The target is a phage head closure protein from Bacillales: MLPSNYRHRIRILEVTIEIDELLQEIEVEKELGYFWADIRTLKGEDIQTAGMEFQKNTFRFIMRYNPAITSKMIIEYQGRRYDIDEIVNDNLRNKTLTIIGRTKLSV

The starting design is an 83-residue minibinder: SEIDDRILDVMDEIYAFVNKMHKKLSKKEFDRLVKLEYRMVYALLDGDMKEFRKAFKEAKENFEGFSLSQENLDFIEFLAKNQ

The site on the target combines strand residues Arg7, Arg9, Glu31, Gly33, Tyr34, Trp36 and Arg64 with loop residues Leu2, Pro3, Ser4 and Tyr6. All structures and binding outcomes here come from computation, not experiment. Each mutant is built on and compared with the best design so far, called the template.

## Mutant 1: I7V, Y15W

These two mutations in helix 1 are computed to be neutral. They shorten an aliphatic side chain and enlarge an aromatic one, but neither the starting design nor the mutant settles into a reliable pose, so there are no contacts to compare. The starting design remains the template.

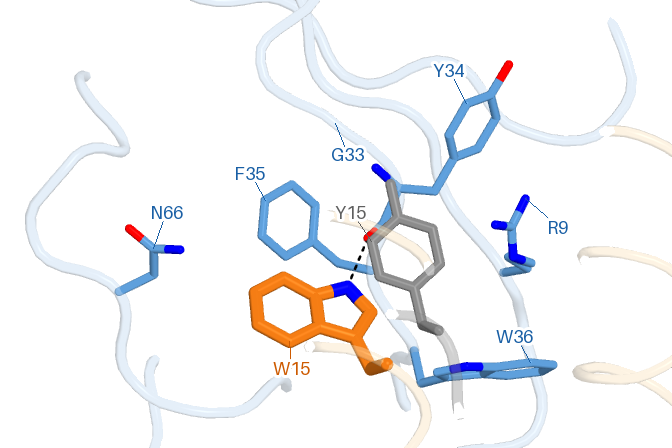
Y15W is shown with target Arg9, Tyr34 and Trp36, with the old side chain gray, the new one orange and target residues blue. Here and below, any dashes link polar atoms that lie close in one sampled model; the text goes by what most predictions agree on, which may be fewer bonds.

## Mutant 2: M11Q, Y42D

M11Q in helix 1 and Y42D in helix 2 make a far better predicted binder, and a defined pose emerges. Binder Gln11 hydrogen-bonds to the backbone of target Tyr6, and meets target Trp36 through both packing and a backbone hydrogen bond. Binder Asp42 forms a salt bridge with target Arg7. Such polar pairings may help fix the orientation in this sequence, although neither mutation is tested alone. This mutant becomes the template.

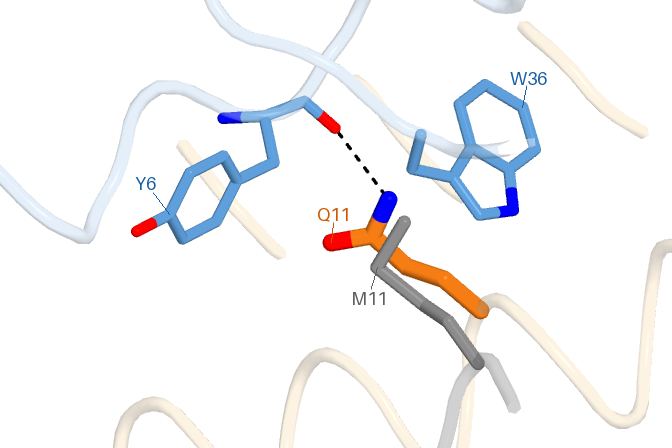
M11Q is shown beside target Tyr6 and Trp36.

## Mutant 3: D5E, F30W

Predicted binding is essentially unchanged by D5E in helix 1 with F30W in helix 2. The longer acid at binder position 5 keeps its backbone hydrogen bond to target Arg64 but moves its salt bridge from that residue to target Lys95, plausibly an even exchange. Neither ring at position 30 contacts the target consistently. The template stays.

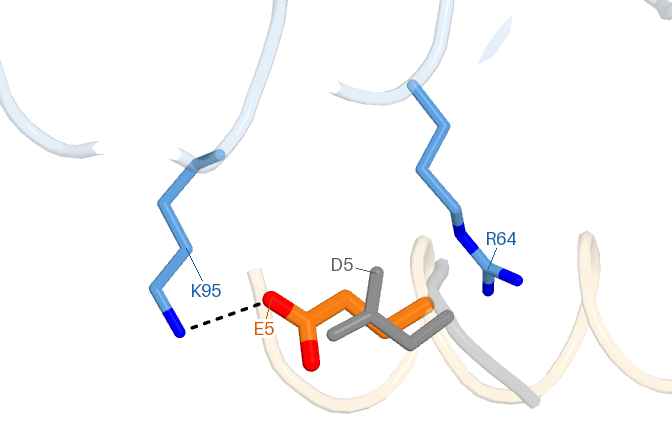
D5E appears with target Arg64 and Lys95.

## Mutant 4: L8E, Y15S

This helix 1 pair is computed to be strongly unfavorable. Binder Glu8 retains the leucine's packing against target Tyr6 and Arg64 and adds polar contacts with target Ser4 and Arg64, while binder Asp5 switches its salt bridge to target Lys95. Binder Tyr15 lies against target Arg9, Tyr34 and Trp36, whereas Ser15 only grazes the rings, and helix 2 loses some packing too. The new polar contacts apparently cannot repay these losses.

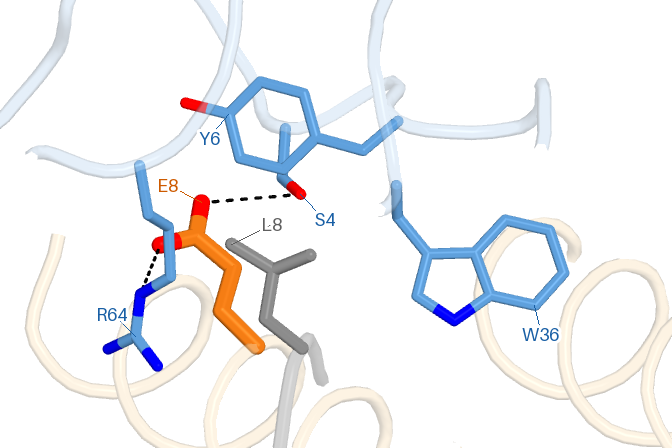
L8E is drawn among target Ser4, Tyr6, Trp36 and Arg64.

## Mutant 5: D5L, D9M, E37K

Together these mutations give a much poorer predicted binder with no dependable pose. In the template, Asp5 and Asp9 of helix 1 form salt bridges with target Arg64, and Glu37 of helix 2 pairs with target Arg9. Removing these acids and placing a lysine near an arginine probably spoils the charge complementarity, though each mutation's share is unknown.

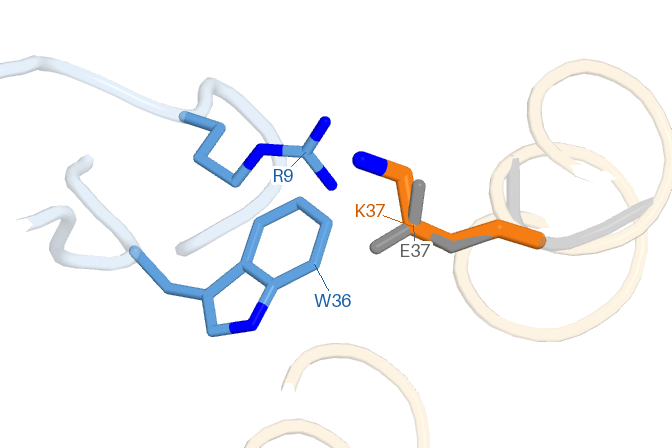
E37K, laid onto the template's pose, is shown with target Arg9 and Trp36.

## Mutant 6: E37L, L45F

The combination of E37L and L45F, both in helix 2, is computed to be highly unfavorable, and the binder's placement becomes uncertain. Leucine cannot reproduce the salt bridge from binder Glu37 to target Arg9. Phenylalanine may also fit poorly where binder Leu45 rests against target Ser4 and Arg7. Either change could be responsible.

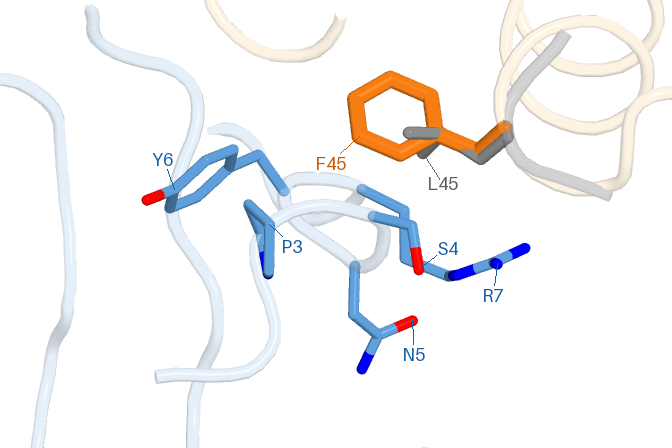
L45F is superimposed on the template's pose beside target Pro3 through Arg7.

## Mutant 7: D4F, D42Y

A far poorer predicted binder results from D4F in helix 1 with D42Y in helix 2, and no clear pose survives. Binder Asp4 only brushes target Pro3 and Ser4, while Asp42 pairs with target Arg7. Losing that salt bridge may matter in this template, but the bulky ring at position 4 could also be the cause.

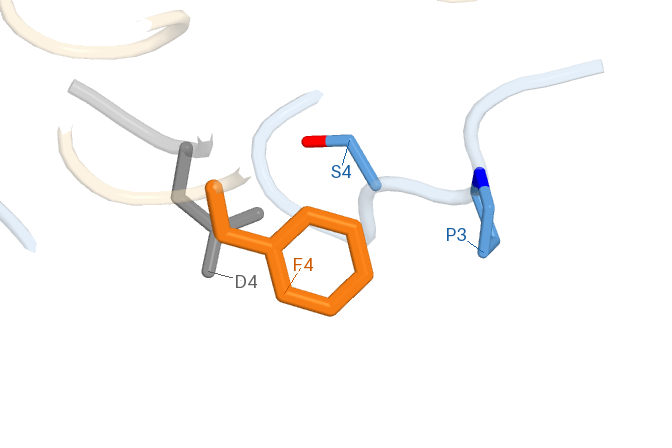
D4F is shown near target Pro3 and Ser4.

## Mutant 8: Q11R, Y38L, L45E

Q11R in helix 1, with Y38L and L45E in helix 2, is computed to be very unfavorable. In the template, Gln11 and Tyr38 both lie against target Trp36, and Leu45 against target Ser4 and Arg7. The mutant cannot be placed reliably, but introducing charges at two packing positions while removing a ring plausibly disrupts this surface.

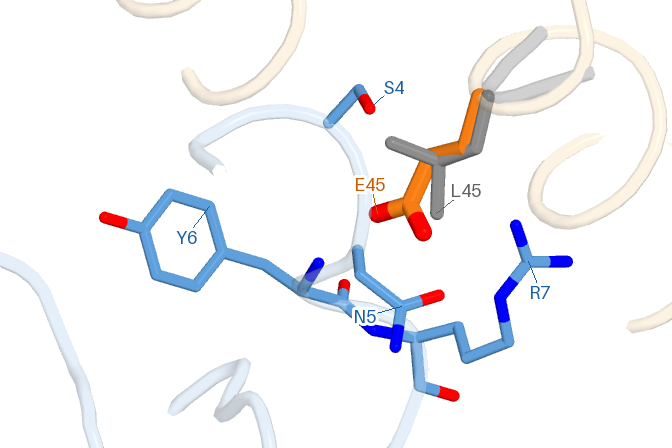
L45E, overlaid on the template's pose, appears with target Ser4 through Arg7.

## Mutant 9: D9Q, D12P

With D9Q and D12P in helix 1, the design is a much poorer predicted binder and lacks a settled pose. Both binder aspartates form salt bridges with target Arg64, which neither replacement can do. Proline also lacks the amide hydrogen needed within a helix and may distort this one.

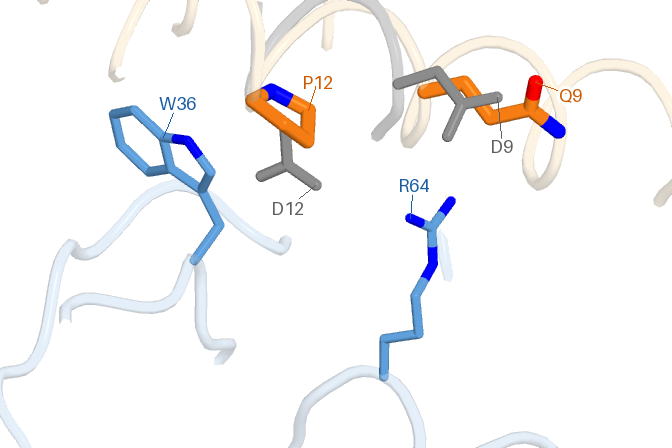
D12P and D9Q are laid onto the template's pose near target Trp36 and Arg64.

## Mutant 10: L8M, L45V

L8M in helix 1 and L45V in helix 2 are computed to be strongly unfavorable. Binder Met8 keeps the packing against target Tyr6 and Arg64 and also reaches target Trp36. Val45 keeps the leucine's partners, adding contact with target Asn5 and a backbone hydrogen bond to target Ser4. However, target Trp36 loses its hydrogen bond with binder Gln11 and its packing with binder Tyr15. That disturbance may contribute, but the contacts do not readily explain so large a penalty.

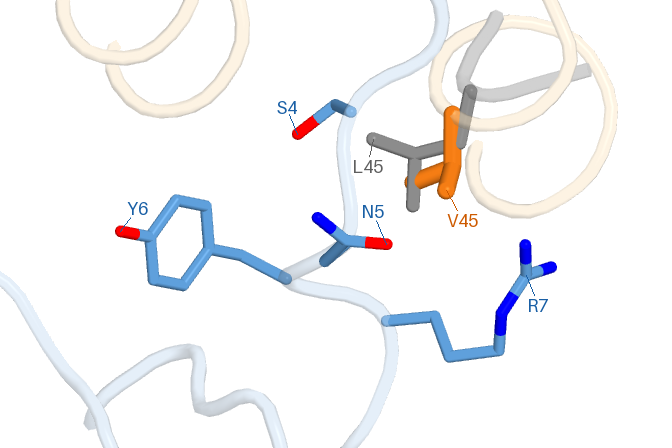
L45V is drawn with target Ser4, Asn5, Tyr6 and Arg7.

## Mutant 11: D4Y, E37Y

Introducing D4Y in helix 1 and E37Y in helix 2 yields a far poorer predicted binder in a different pose. Binder position 4 leaves the edge of the target's loop to lie against target Trp36. Position 37 moves the opposite way, exchanging target Arg9 and Trp36 for target Pro3 and a hydrogen bond to the Ser4 backbone. This arrangement seems a poor substitute for the salt-bridged one.

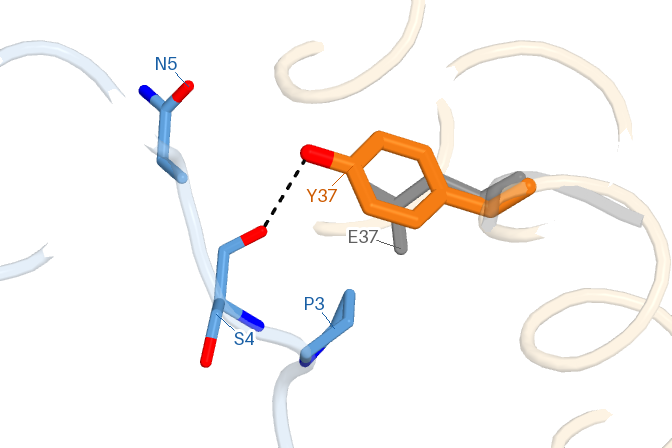
E37Y is shown with target Pro3, Ser4 and Asn5, with the old binder laid onto the new pose.

## Mutant 12: D4Y, L8M, Y15R

These helix 1 mutations are computed to be highly unfavorable and leave the pose unresolved. Y15R puts a positive charge where the binder's tyrosine meets target Arg9, Tyr34 and Trp36, so repulsion is plausible. Yet D4Y and L8M each occur in other poorer predicted binders, and the arginine cannot be singled out. Mutant 2 is still the template.

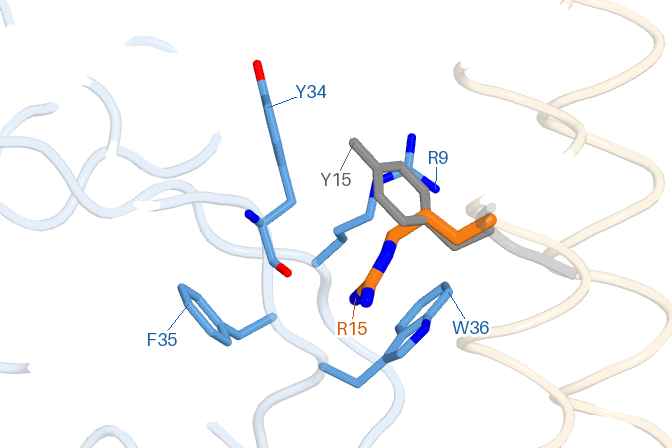
Y15R, placed on the template's pose, appears with target Arg9, Tyr34 and Trp36.

## Mutant 13: Y15T, Y38I

Y15T in helix 1 with Y38I in helix 2 is computed to be favorable, and the pose shifts. Binder Thr15 still touches target Tyr34 and Trp36 and now hydrogen-bonds to the latter, while position 38 moves from target Trp36 to Arg9. Binder Asn19 gains contacts with target Gly33 and the Tyr34 backbone, and the backbone of binder Leu8 bonds to target Arg64. Losses include the salt bridge of binder Asp5.

The smaller, branched side chains may let the helices seat better. Threonine's methyl group could preserve packing that serine lacks in mutant 4, although the accompanying mutations differ. Both changes enter the template.

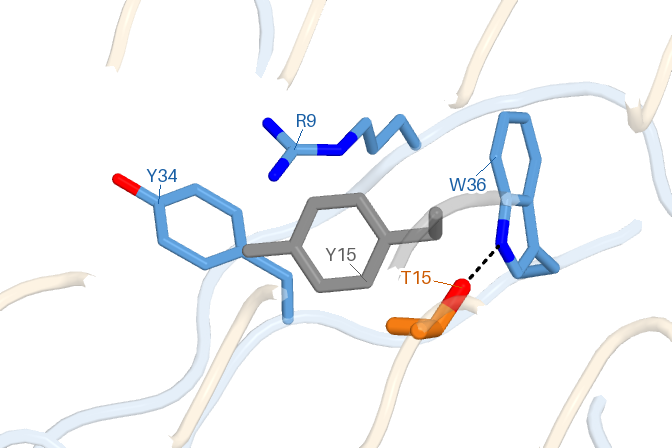
Y15T is shown among target Arg9, Tyr34 and Trp36.

## Mutant 14: H22T, E37M

The mutant carrying H22T in helix 1 and E37M in helix 2 is a much poorer predicted binder. Binder His22 hydrogen-bonds to target Glu31, whereas the shorter threonine makes no lasting contact. Met37 keeps the glutamate's packing against target Arg9 and Trp36 but cannot form its salt bridge, and binder Asn19 and Val34 lose packing as well. Hydrophobic contact seems insufficient to replace these polar links.

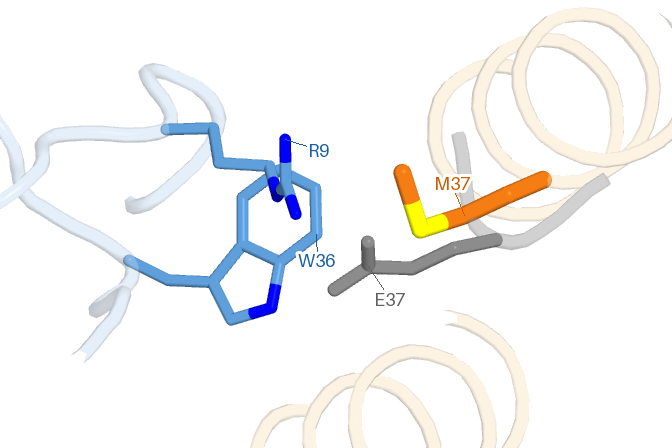
E37M is drawn beside target Arg9 and Trp36.

## Mutant 15: Q11I, N19L

This pair in helix 1 is computed to be unfavorable. Binder Ile11 still meets target Trp36, and Leu19 lies along target Glu31, Gly33 and Tyr34, but the hydrogen bonds to the target backbone at Tyr6 and Tyr34 disappear. Binder Thr15 also disengages from target Trp36. New contacts from binder Val18, His22 and Ile38 apparently fail to compensate, and mutant 13 remains the template.

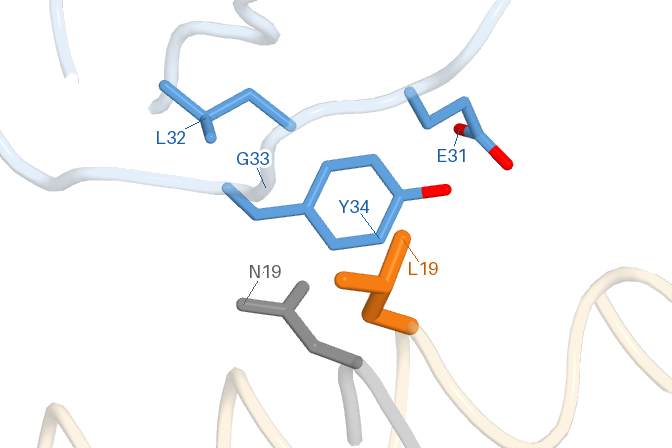
N19L appears with target Glu31 through Tyr34.

## Mutant 16: Q11M, F30W, D42Y

Q11M in helix 1, with F30W and D42Y in helix 2, gives a better predicted binder. Binder Met11 gives up the hydrogen bond to target Tyr6 but stays against target Trp36, and Trp30, like the phenylalanine, rests on target Tyr34. Tyr42 trades the salt bridge with target Arg7 for a hydrogen bond to its backbone and packing against target Arg7 and Trp36. Binder Ile38 gains packing on that tryptophan as Thr15 loses it.

Broader packing may outweigh the lost polar contacts, though no single mutation can be credited. All three are kept.

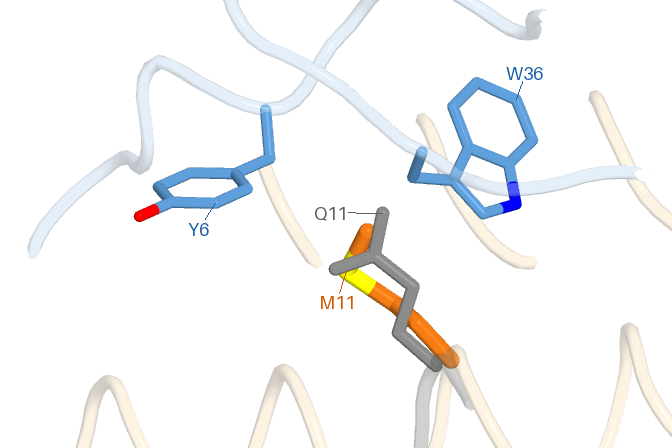
Q11M is shown with target Tyr6 and Trp36.

## The resulting interface

Mutant 16 is the best design overall, a far better predicted binder than the start, with a confidently modelled interface: SEIDDRILDVMDEITAFVNKMHKKLSKKEWDRLVKLEIRMVYALLDGDMKEFRKAFKEAKENFEGFSLSQENLDFIEFLAKNQ

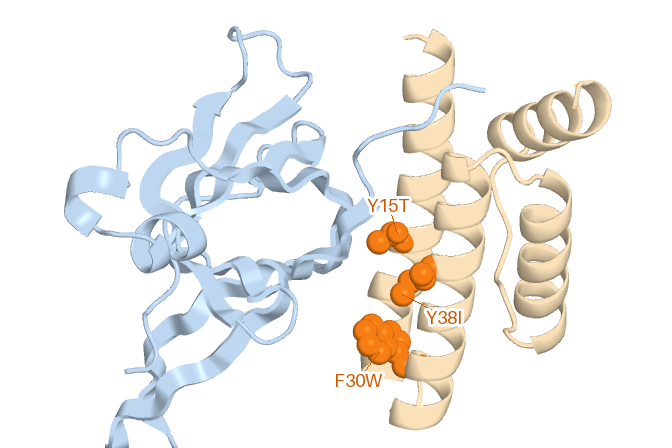
The whole complex shows the target in pale blue and the binder in pale orange, with side chains that differ from the start as orange spheres.

Only Y15T, F30W and Y38I separate it from the starting design. Replacing binder Met11 and Tyr42 is computed to be favorable at first, yet so is restoring them alongside F30W, which suggests that their value depends on the surrounding residues.

The predictions favor a binder that surrounds target Trp36 with largely nonpolar side chains, here Met11, Ile38, Val41 and Tyr42, and meets the target's arginines with acids: Asp9 and Asp12 for Arg64, Glu37 for Arg9, and Asp46 for Arg7. The preferred binder also has leucines at positions 8 and 45, Val34 against target Arg9, and an aromatic ring at position 30 against target Tyr34. Its Thr15, Asn19 and His22 supply hydrogen bonds to target Trp36, the Tyr34 backbone and Glu31, respectively.

Because mutations are always combined, the cautions are inferences. The predictions disfavor removing the acids at binder positions 9, 12 and 37, placing positive charges at 11, 15 or 37, replacing the leucines at 8 and 45, giving up the hydrogen bonds at 19 and 22, adding a bulky ring at 4, or putting proline within helix 1.